A loop tyrosine, lying beside the edge of a β-strand, marked the binding site on translation initiation factor IF-3 from Bacillales. All structures and binding effects described here were predicted by computation, and none should be taken as an experimental result.

Target sequence: MNEAIQSKVVRLVSDSGQQVLPTAQALNMAIEMGLDLVQINESDPPVCKILDSGKYKFELQKKEKQNKQNQKIIVTKEIRLSITIDENDFQTKVKSAITFLTKGYHVKVSVRFRGREITHSKIGEELLAHFCQEVSHLVNSKTEAILQGRVLSILLKP

Starting minibinder, 66 residues: SDRDELLATMAALAAGERTLDNYRRFAMFYILYRDDPDSEVFRLVQRFMRENDMRFEGNTLFVVDQ

Here is the predicted structure of the unmutated complex.
């Protein structure tokens, strides 16, 4: 930035275009504008801009923080099974889960019980266990089945 | 601007570019603006979530596969 720029020549870029000029001249232009001469890259000659360095630094730090937080965000695809799901629909949903797990999604697989179905929750547990078996080669960890109200679910982690 | 980036991300998701990265970018705007619920950005986020059967819990975006 400013006098710390080691190159004797810079490529000064603005909204109206670019020019190659001596660093001292670019620095004087920035001083006259009450702004800073900021080096953007390590090209030859290095690309520079005249801008408010405090604002620029703030925007860079914000972008780095956003990228770091973005990498922590978990996206979970929910796959809902009917207790009475047929084999064709079951295999379609297994194929979807394989695709999601391969792409790095977490997968939540659930069964909703209706009416008296809740008294036969073992059938739902067996359905989820069968589903997990079909995708087990792609799963590094899974939760135990959790019943919340009438919904029995597991979370599969790739 | 954050509004323009959000609109572009939502457009990509709506157009079928439903990649993990695009969902993460969308979810980032939820996290950044959830403490400012009256902001235009957060209102756009919430509307998109309602329209696309999405919800957010903790640090996880849930997307229902229909």

In the starting model, helix 2 of the binder lay against that tyrosine, Y105, and against target I73 and V75. Binder strand 2 paired with the target backbone at I74, T76 and E78. Each variant was made from and compared with the reference, the best design up to that point. All changes were in the binder.

The first variant combined D2E, Y23F, R25L and A27V. D2 had formed a salt bridge with target K62, Y23 had touched V75 and Y105 and hydrogen-bonded to K77, R25 had grazed N70, and A27 had rested on I73. Predicted binding was much weaker, and the binder could not be placed reliably. Valine may have crowded I73 or destabilized the helix, but no change was isolated.

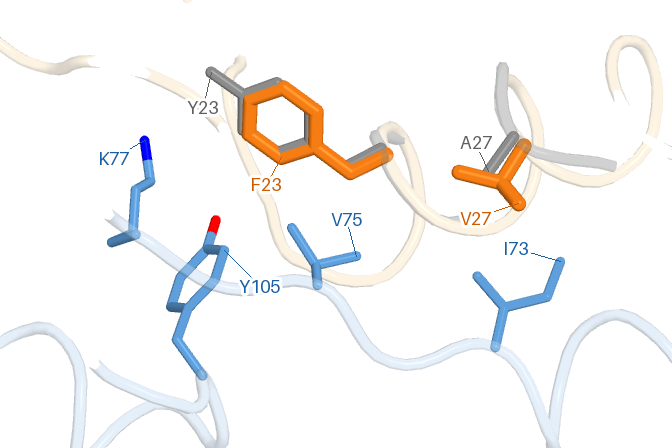
Y23F and A27V laid onto the reference pose near target I73, V75, K77 and Y105, with old side chains gray, new ones orange and target residues blue. Dashes in these pictures mark polar contacts in a single prediction; only those that persist from model to model count as bonds in the text.

T19F, I31H, L32E and R55L replaced residues that had, respectively, brushed target Y105, lain against Q69 and I73, touched Q66 and paired with E78. This variant was predicted to bind far more weakly, with no dependable arrangement of the complex. Polar groups on a nonpolar helix face, or removal of the E78 salt bridge, could have been responsible.

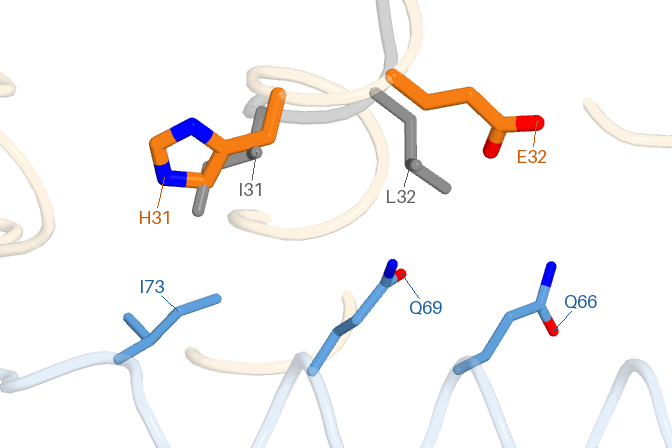
I31H and L32E beside target Q66, Q69 and I73.

M28Q and L32F altered two helix 2 residues that had both contacted target Q66. Predicted binding was essentially unchanged. Q28 leaned on target I73 and F32 found no lasting partner, which suggested that the Q66 contacts contributed little.

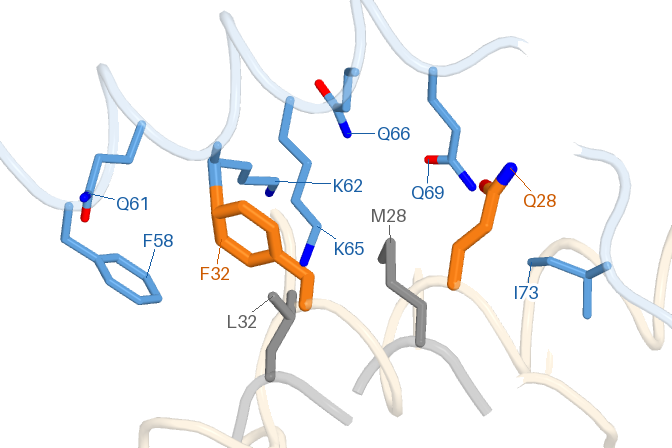
M28Q and L32F with target residues including K62, Q66, Q69 and I73.

Of the residues replaced in T9I, R18Q, D21E and V41I, only R18 had engaged the target, through a backbone hydrogen bond to Y105. The variant was predicted to bind more tightly and became the reference. Q18 kept that bond and the other three still made no steady contact, so the interface did not explain the gain. Better packing or helix stability within the binder was one possibility.

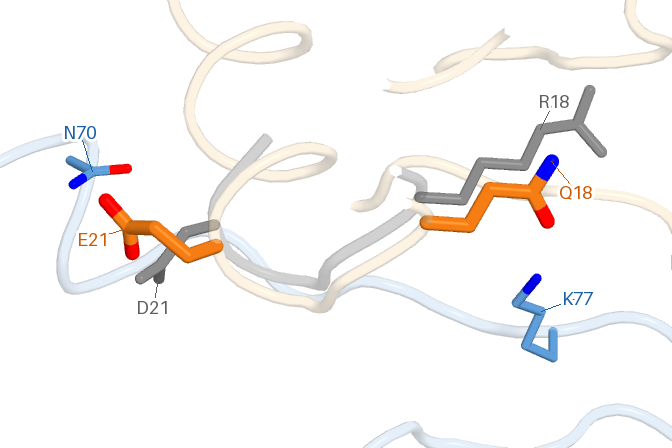
R18Q and D21E with target N70 and K77.

Y23S and M28S shortened two side chains. Y23 had covered target V75, K77 and Y105, and M28 had reached Q66, Q69 and I73. The predicted effect was negative. S23 touched only V75, while S28 hydrogen-bonded to Q66 and N70. The new polar contacts apparently did not make up for the surface that the two serines left uncovered.

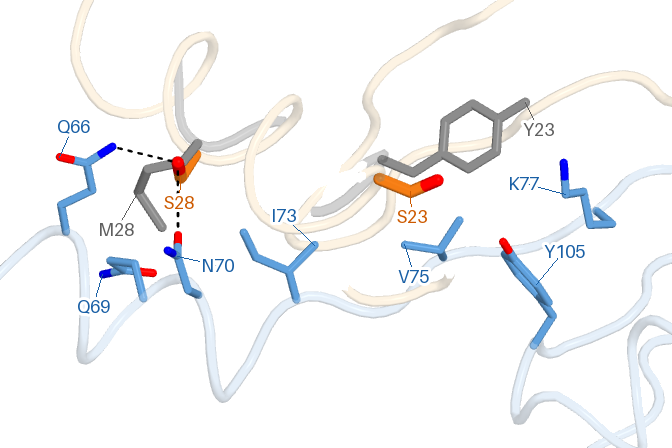
Y23S and M28S among target Q66, N70, I73, V75, K77 and Y105.

N59M and V63N came next. N59 had bonded to the backbone of target K72 and I74, and V63 had paired with T76 and E78 while resting against K77. The variant was expected to be a weaker binder. Strand pairing survived, but M59 lost the bond to K72, and N63 exchanged packing against K77 for a hydrogen bond. Valine probably suited both the strand and the lysine's hydrocarbon stem better.

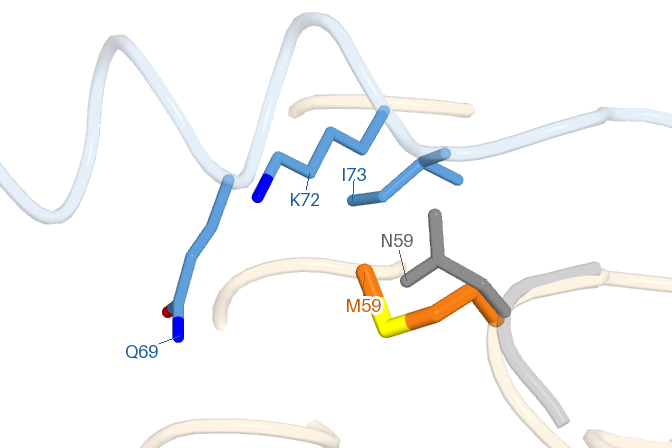
N59M near target Q69, K72 and I73.

D2A and L61A trimmed the partner of target K62 and a strand residue whose backbone had bonded to I74 and T76. Predicted binding was weaker. A61 retained the backbone bonds, but the K62 salt bridge disappeared, as did the hydrogen bond from binder Y23 to target K77. The leucine may have helped hold the binder's helix and strand in position.

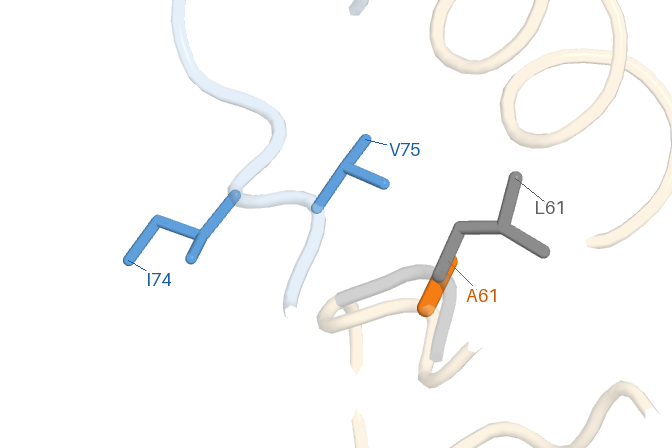
L61A beside target I74 and V75.

R24Q and L61F changed the same strand position along with R24, which had lain against target I73 and bonded to its backbone. The variant was predicted to bind more weakly. Q24 kept the hydrogen bond without the packing, and F61 stayed paired, but binder N59 lost its bonds to target K72 and I74. The bulkier ring may have displaced the adjoining loop.

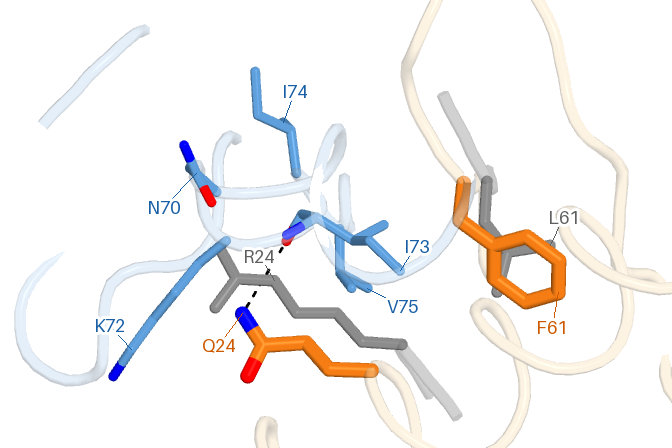
R24Q and L61F with target N70, K72, I73, I74 and V75.

M28L and L61Y replaced the methionine on target Q66, Q69 and I73 and the leucine paired with I74 and T76. The predicted effect was strongly negative. L28 kept its partners and added N70. Y61, however, gave up its backbone bonds and lay against target I74 and L155, while binder T60 and F62 took over the pairing. This slip in strand register was the likely cause.

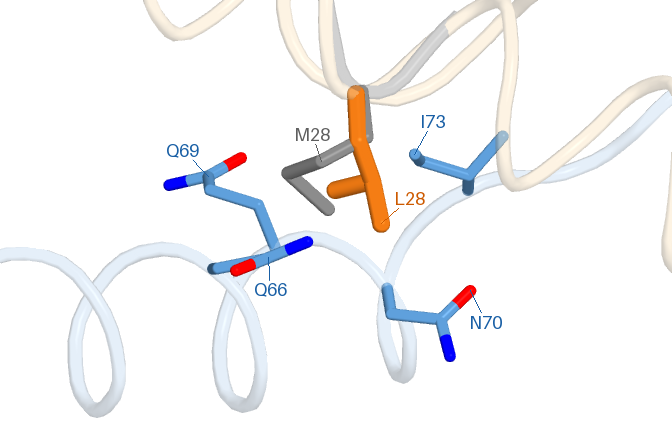
M28L among target Q66, Q69, N70 and I73.

Another variant carried Y23Q, M28S, Y33R and N59D. Y23 had contacted target V75, K77 and Y105, M28 had met Q66, Q69 and I73, Y33 had skimmed K62, and N59 had bonded to K72 and I74. Predicted binding stayed about level. Q23 retained V75 and the others made faint contact at most, but binder R24 gained contacts with target N70 and Q71. That may have compensated, or glutamine may have replaced Y23 better than serine had.

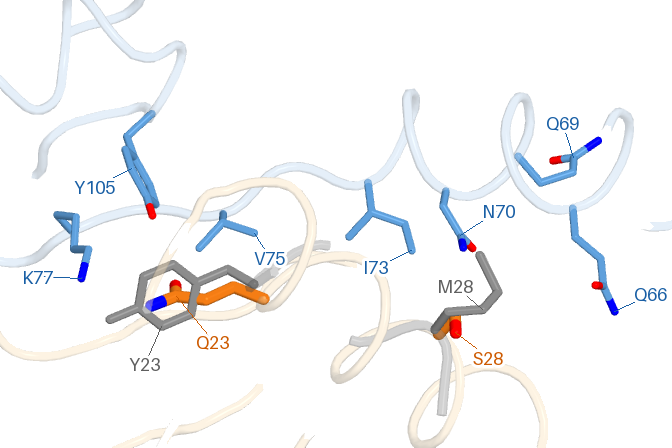
Y23Q and M28S with target Q66, N70, I73, V75, K77 and Y105.

R25K, I31L, L32M and Y33F all fell in helix 2. I31 had touched target Q69 and I73, L32 had met Q66, and the other two had made little or no contact. The predicted effect was neutral. L31 and M32 kept the same partners, as was reasonable for nonpolar side chains of similar size.

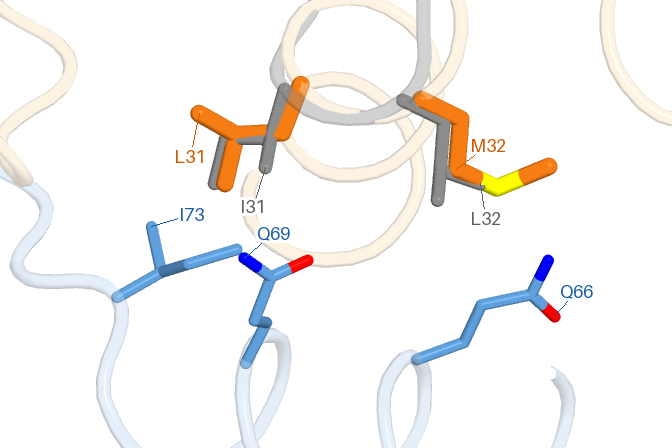
I31L and L32M beside target Q66, Q69 and I73.

D53G and N59F changed two loop residues, the first in glancing contact with target R80 and the second bonded to K72 and I74. The variant was expected to bind about as well as the reference. G53 had no steady partner, and F59 still lay against K72 and kept the backbone bond to I74. The asparagine's hydrogen bond to K72 therefore seemed dispensable.

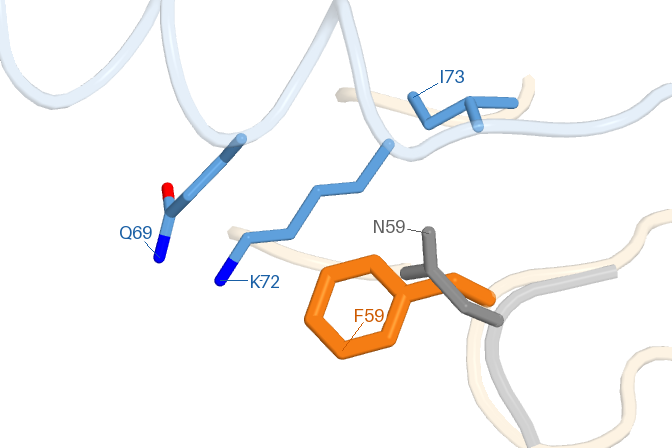
N59F near target Q69, K72 and I73.

M28R and F62V replaced the methionine facing target Q66, Q69 and I73 and a strand phenylalanine resting on T76 and K108. Predicted binding was stronger, and both changes were carried into a new reference. R28 contacted only I73, V62 lightly touched T76 and E78, and binder E57 gained a salt bridge with target K108. Removing the ring may have made room for that pair, and arginine may have suited the polar surroundings of position 28, but neither change was tested alone.

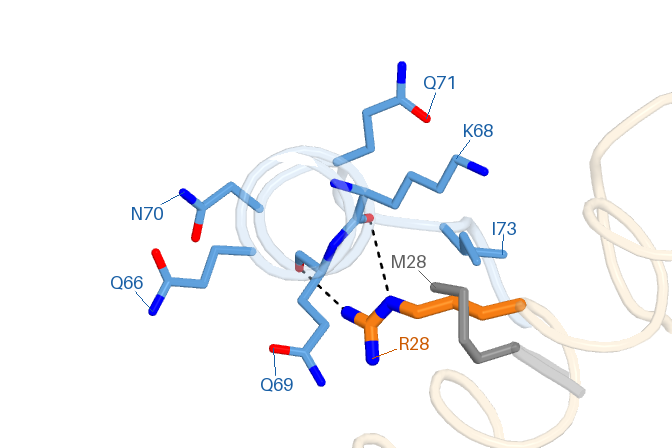
M28R with target Q66, K68, Q69, N70, Q71 and I73.

L20D and R28S followed. L20 had nestled against target V75, G104 and Y105, and R28 against I73. This variant was expected to be a much weaker binder. D20 kept only the backbone bond to Y105, binder Y23 also lost contact with that tyrosine, and S28 hydrogen-bonded to N70. The main cost probably came from putting a charge, which prefers water, on a nonpolar patch.

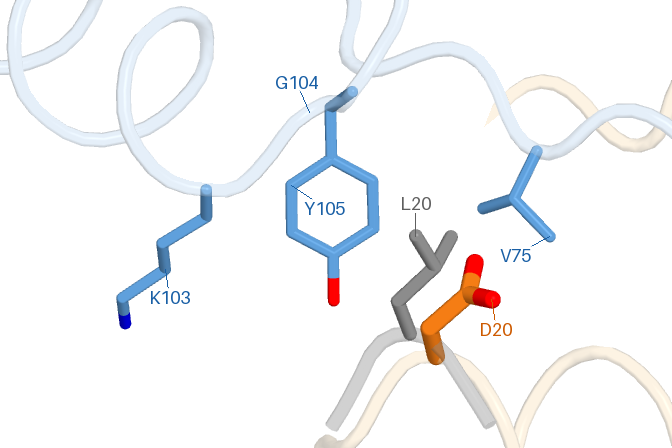
L20D beside target V75, K103, G104 and Y105.

L20Y, R55M, E57K and L61K altered the leucine on that patch, the salt-bridge partners of target E78 and K108, and the leucine paired with I74 and T76. Predicted binding was far weaker, and no reliable binding mode emerged. Crowding at position 20, repulsion between binder K57 and target K108, and a disturbed strand were all plausible causes.

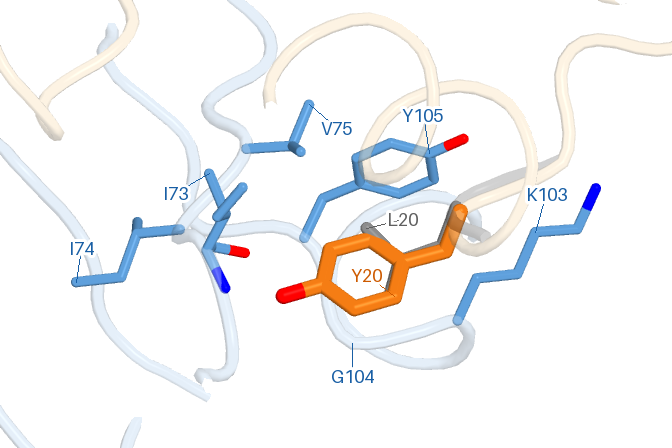
L20Y laid onto the reference pose near target V75, G104 and Y105.

R28Q, L32Q, T60Y and V63D were made together. R28 had touched target I73, T60 had touched I74 and V63 had touched K77, while L32 had no steady partner. The predicted effect was negative. D63 formed a salt bridge with K77, Q32 bonded to Q69 and Y60 added L155, but Q28 made only faint contact. Binder L20 and R24 also lost their hydrogen bonds to target Y105 and I73, so the additions may have come at the expense of the helix's fit.

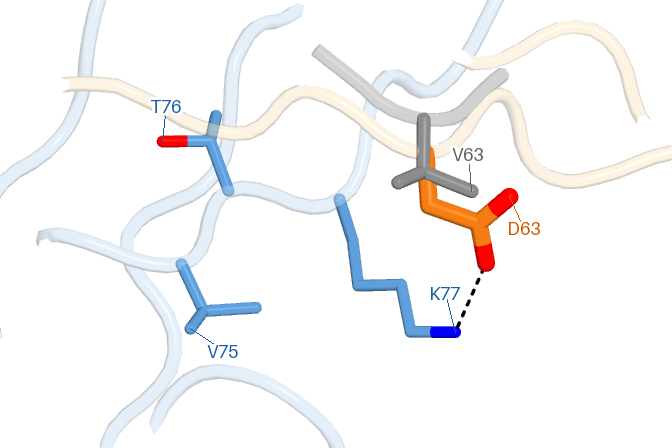
V63D beside target V75, T76 and K77.

T19S and E57D shortened a residue at the fringe of target Y105 and the partner of K108. No appreciable change in binding was predicted. S19 stayed at the fringe and D57 lost the salt bridge, which argued against that bridge alone explaining the gain from M28R and F62V.

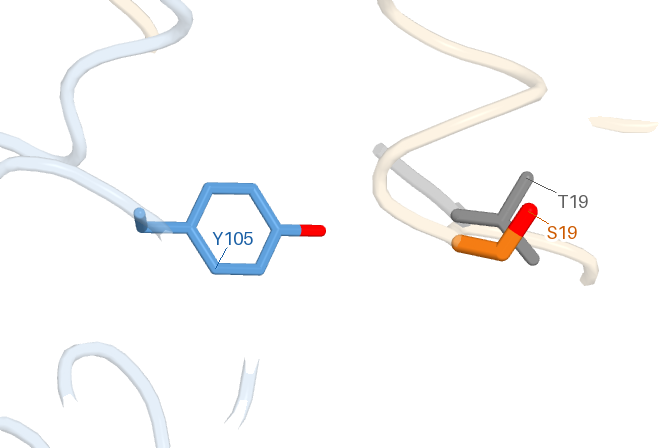
T19S next to target Y105.

A15L and R50E changed residues in helices 1 and 3 that had made no lasting contact with the target. Predicted binding was about the same, presumably because the new side chains also stayed outside the interface.

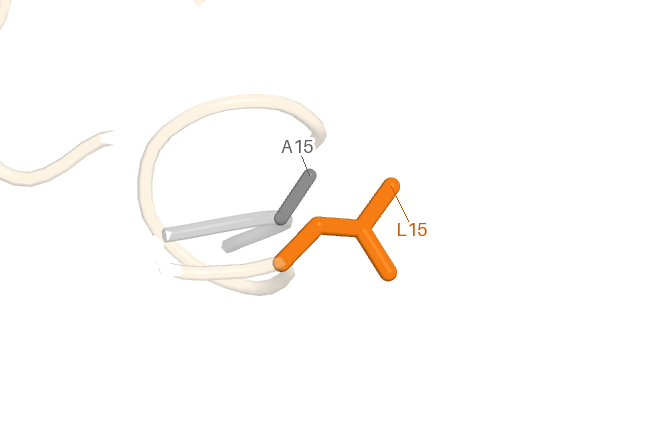
A15L, with no target residue near enough to be drawn.

The best design overall carried T9I, R18Q, D21E, M28R, V41I and F62V. It was predicted to bind much more tightly than the starting design, with a confidently modelled interface.

Final sequence: SDRDELLAIMAALAAGEQTLENYRRFARFYILYRDDPDSEIFRLVQRFMRENDMRFEGNTLVVVDQ

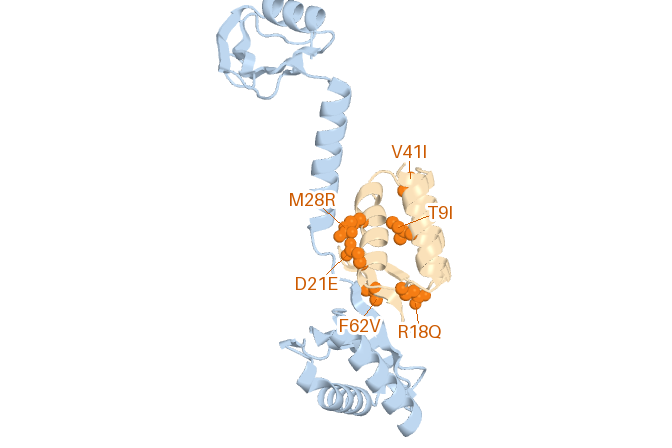
The final complex, with the target pale blue, the binder pale orange and side chains that differ from the start as orange spheres.

The predictions favored a binder that paired a strand with target I74, T76 and E78, through the backbone of positions 61, 63 and 65, and laid a helix over I73, V75 and Y105. The preferred side chains were leucine at 20 for the patch formed by target V75, G104 and Y105, leucine at 61, apparently to keep the strand seated, and valine at 63 against K77. Every variant that replaced one of these was predicted to bind more weakly, although each carried other changes too.

Around this core, the best design kept binder Y23 on target V75 and Y105, surrounded I73 with R24, R28, a small A27 and a nonpolar I31, and paired R55 with E78. Glutamine at 23 and leucine at 31 were each tolerated in one combination, and binder positions 32, 33 and 59 accepted varied side chains. The predictions disfavored variants with a charged or bulky residue at 20, a small, aromatic or charged one at 61, a polar one at 63, or no arginine at 55. Added hydrogen bonds and salt bridges generally did not offset lost nonpolar packing or a shifted strand.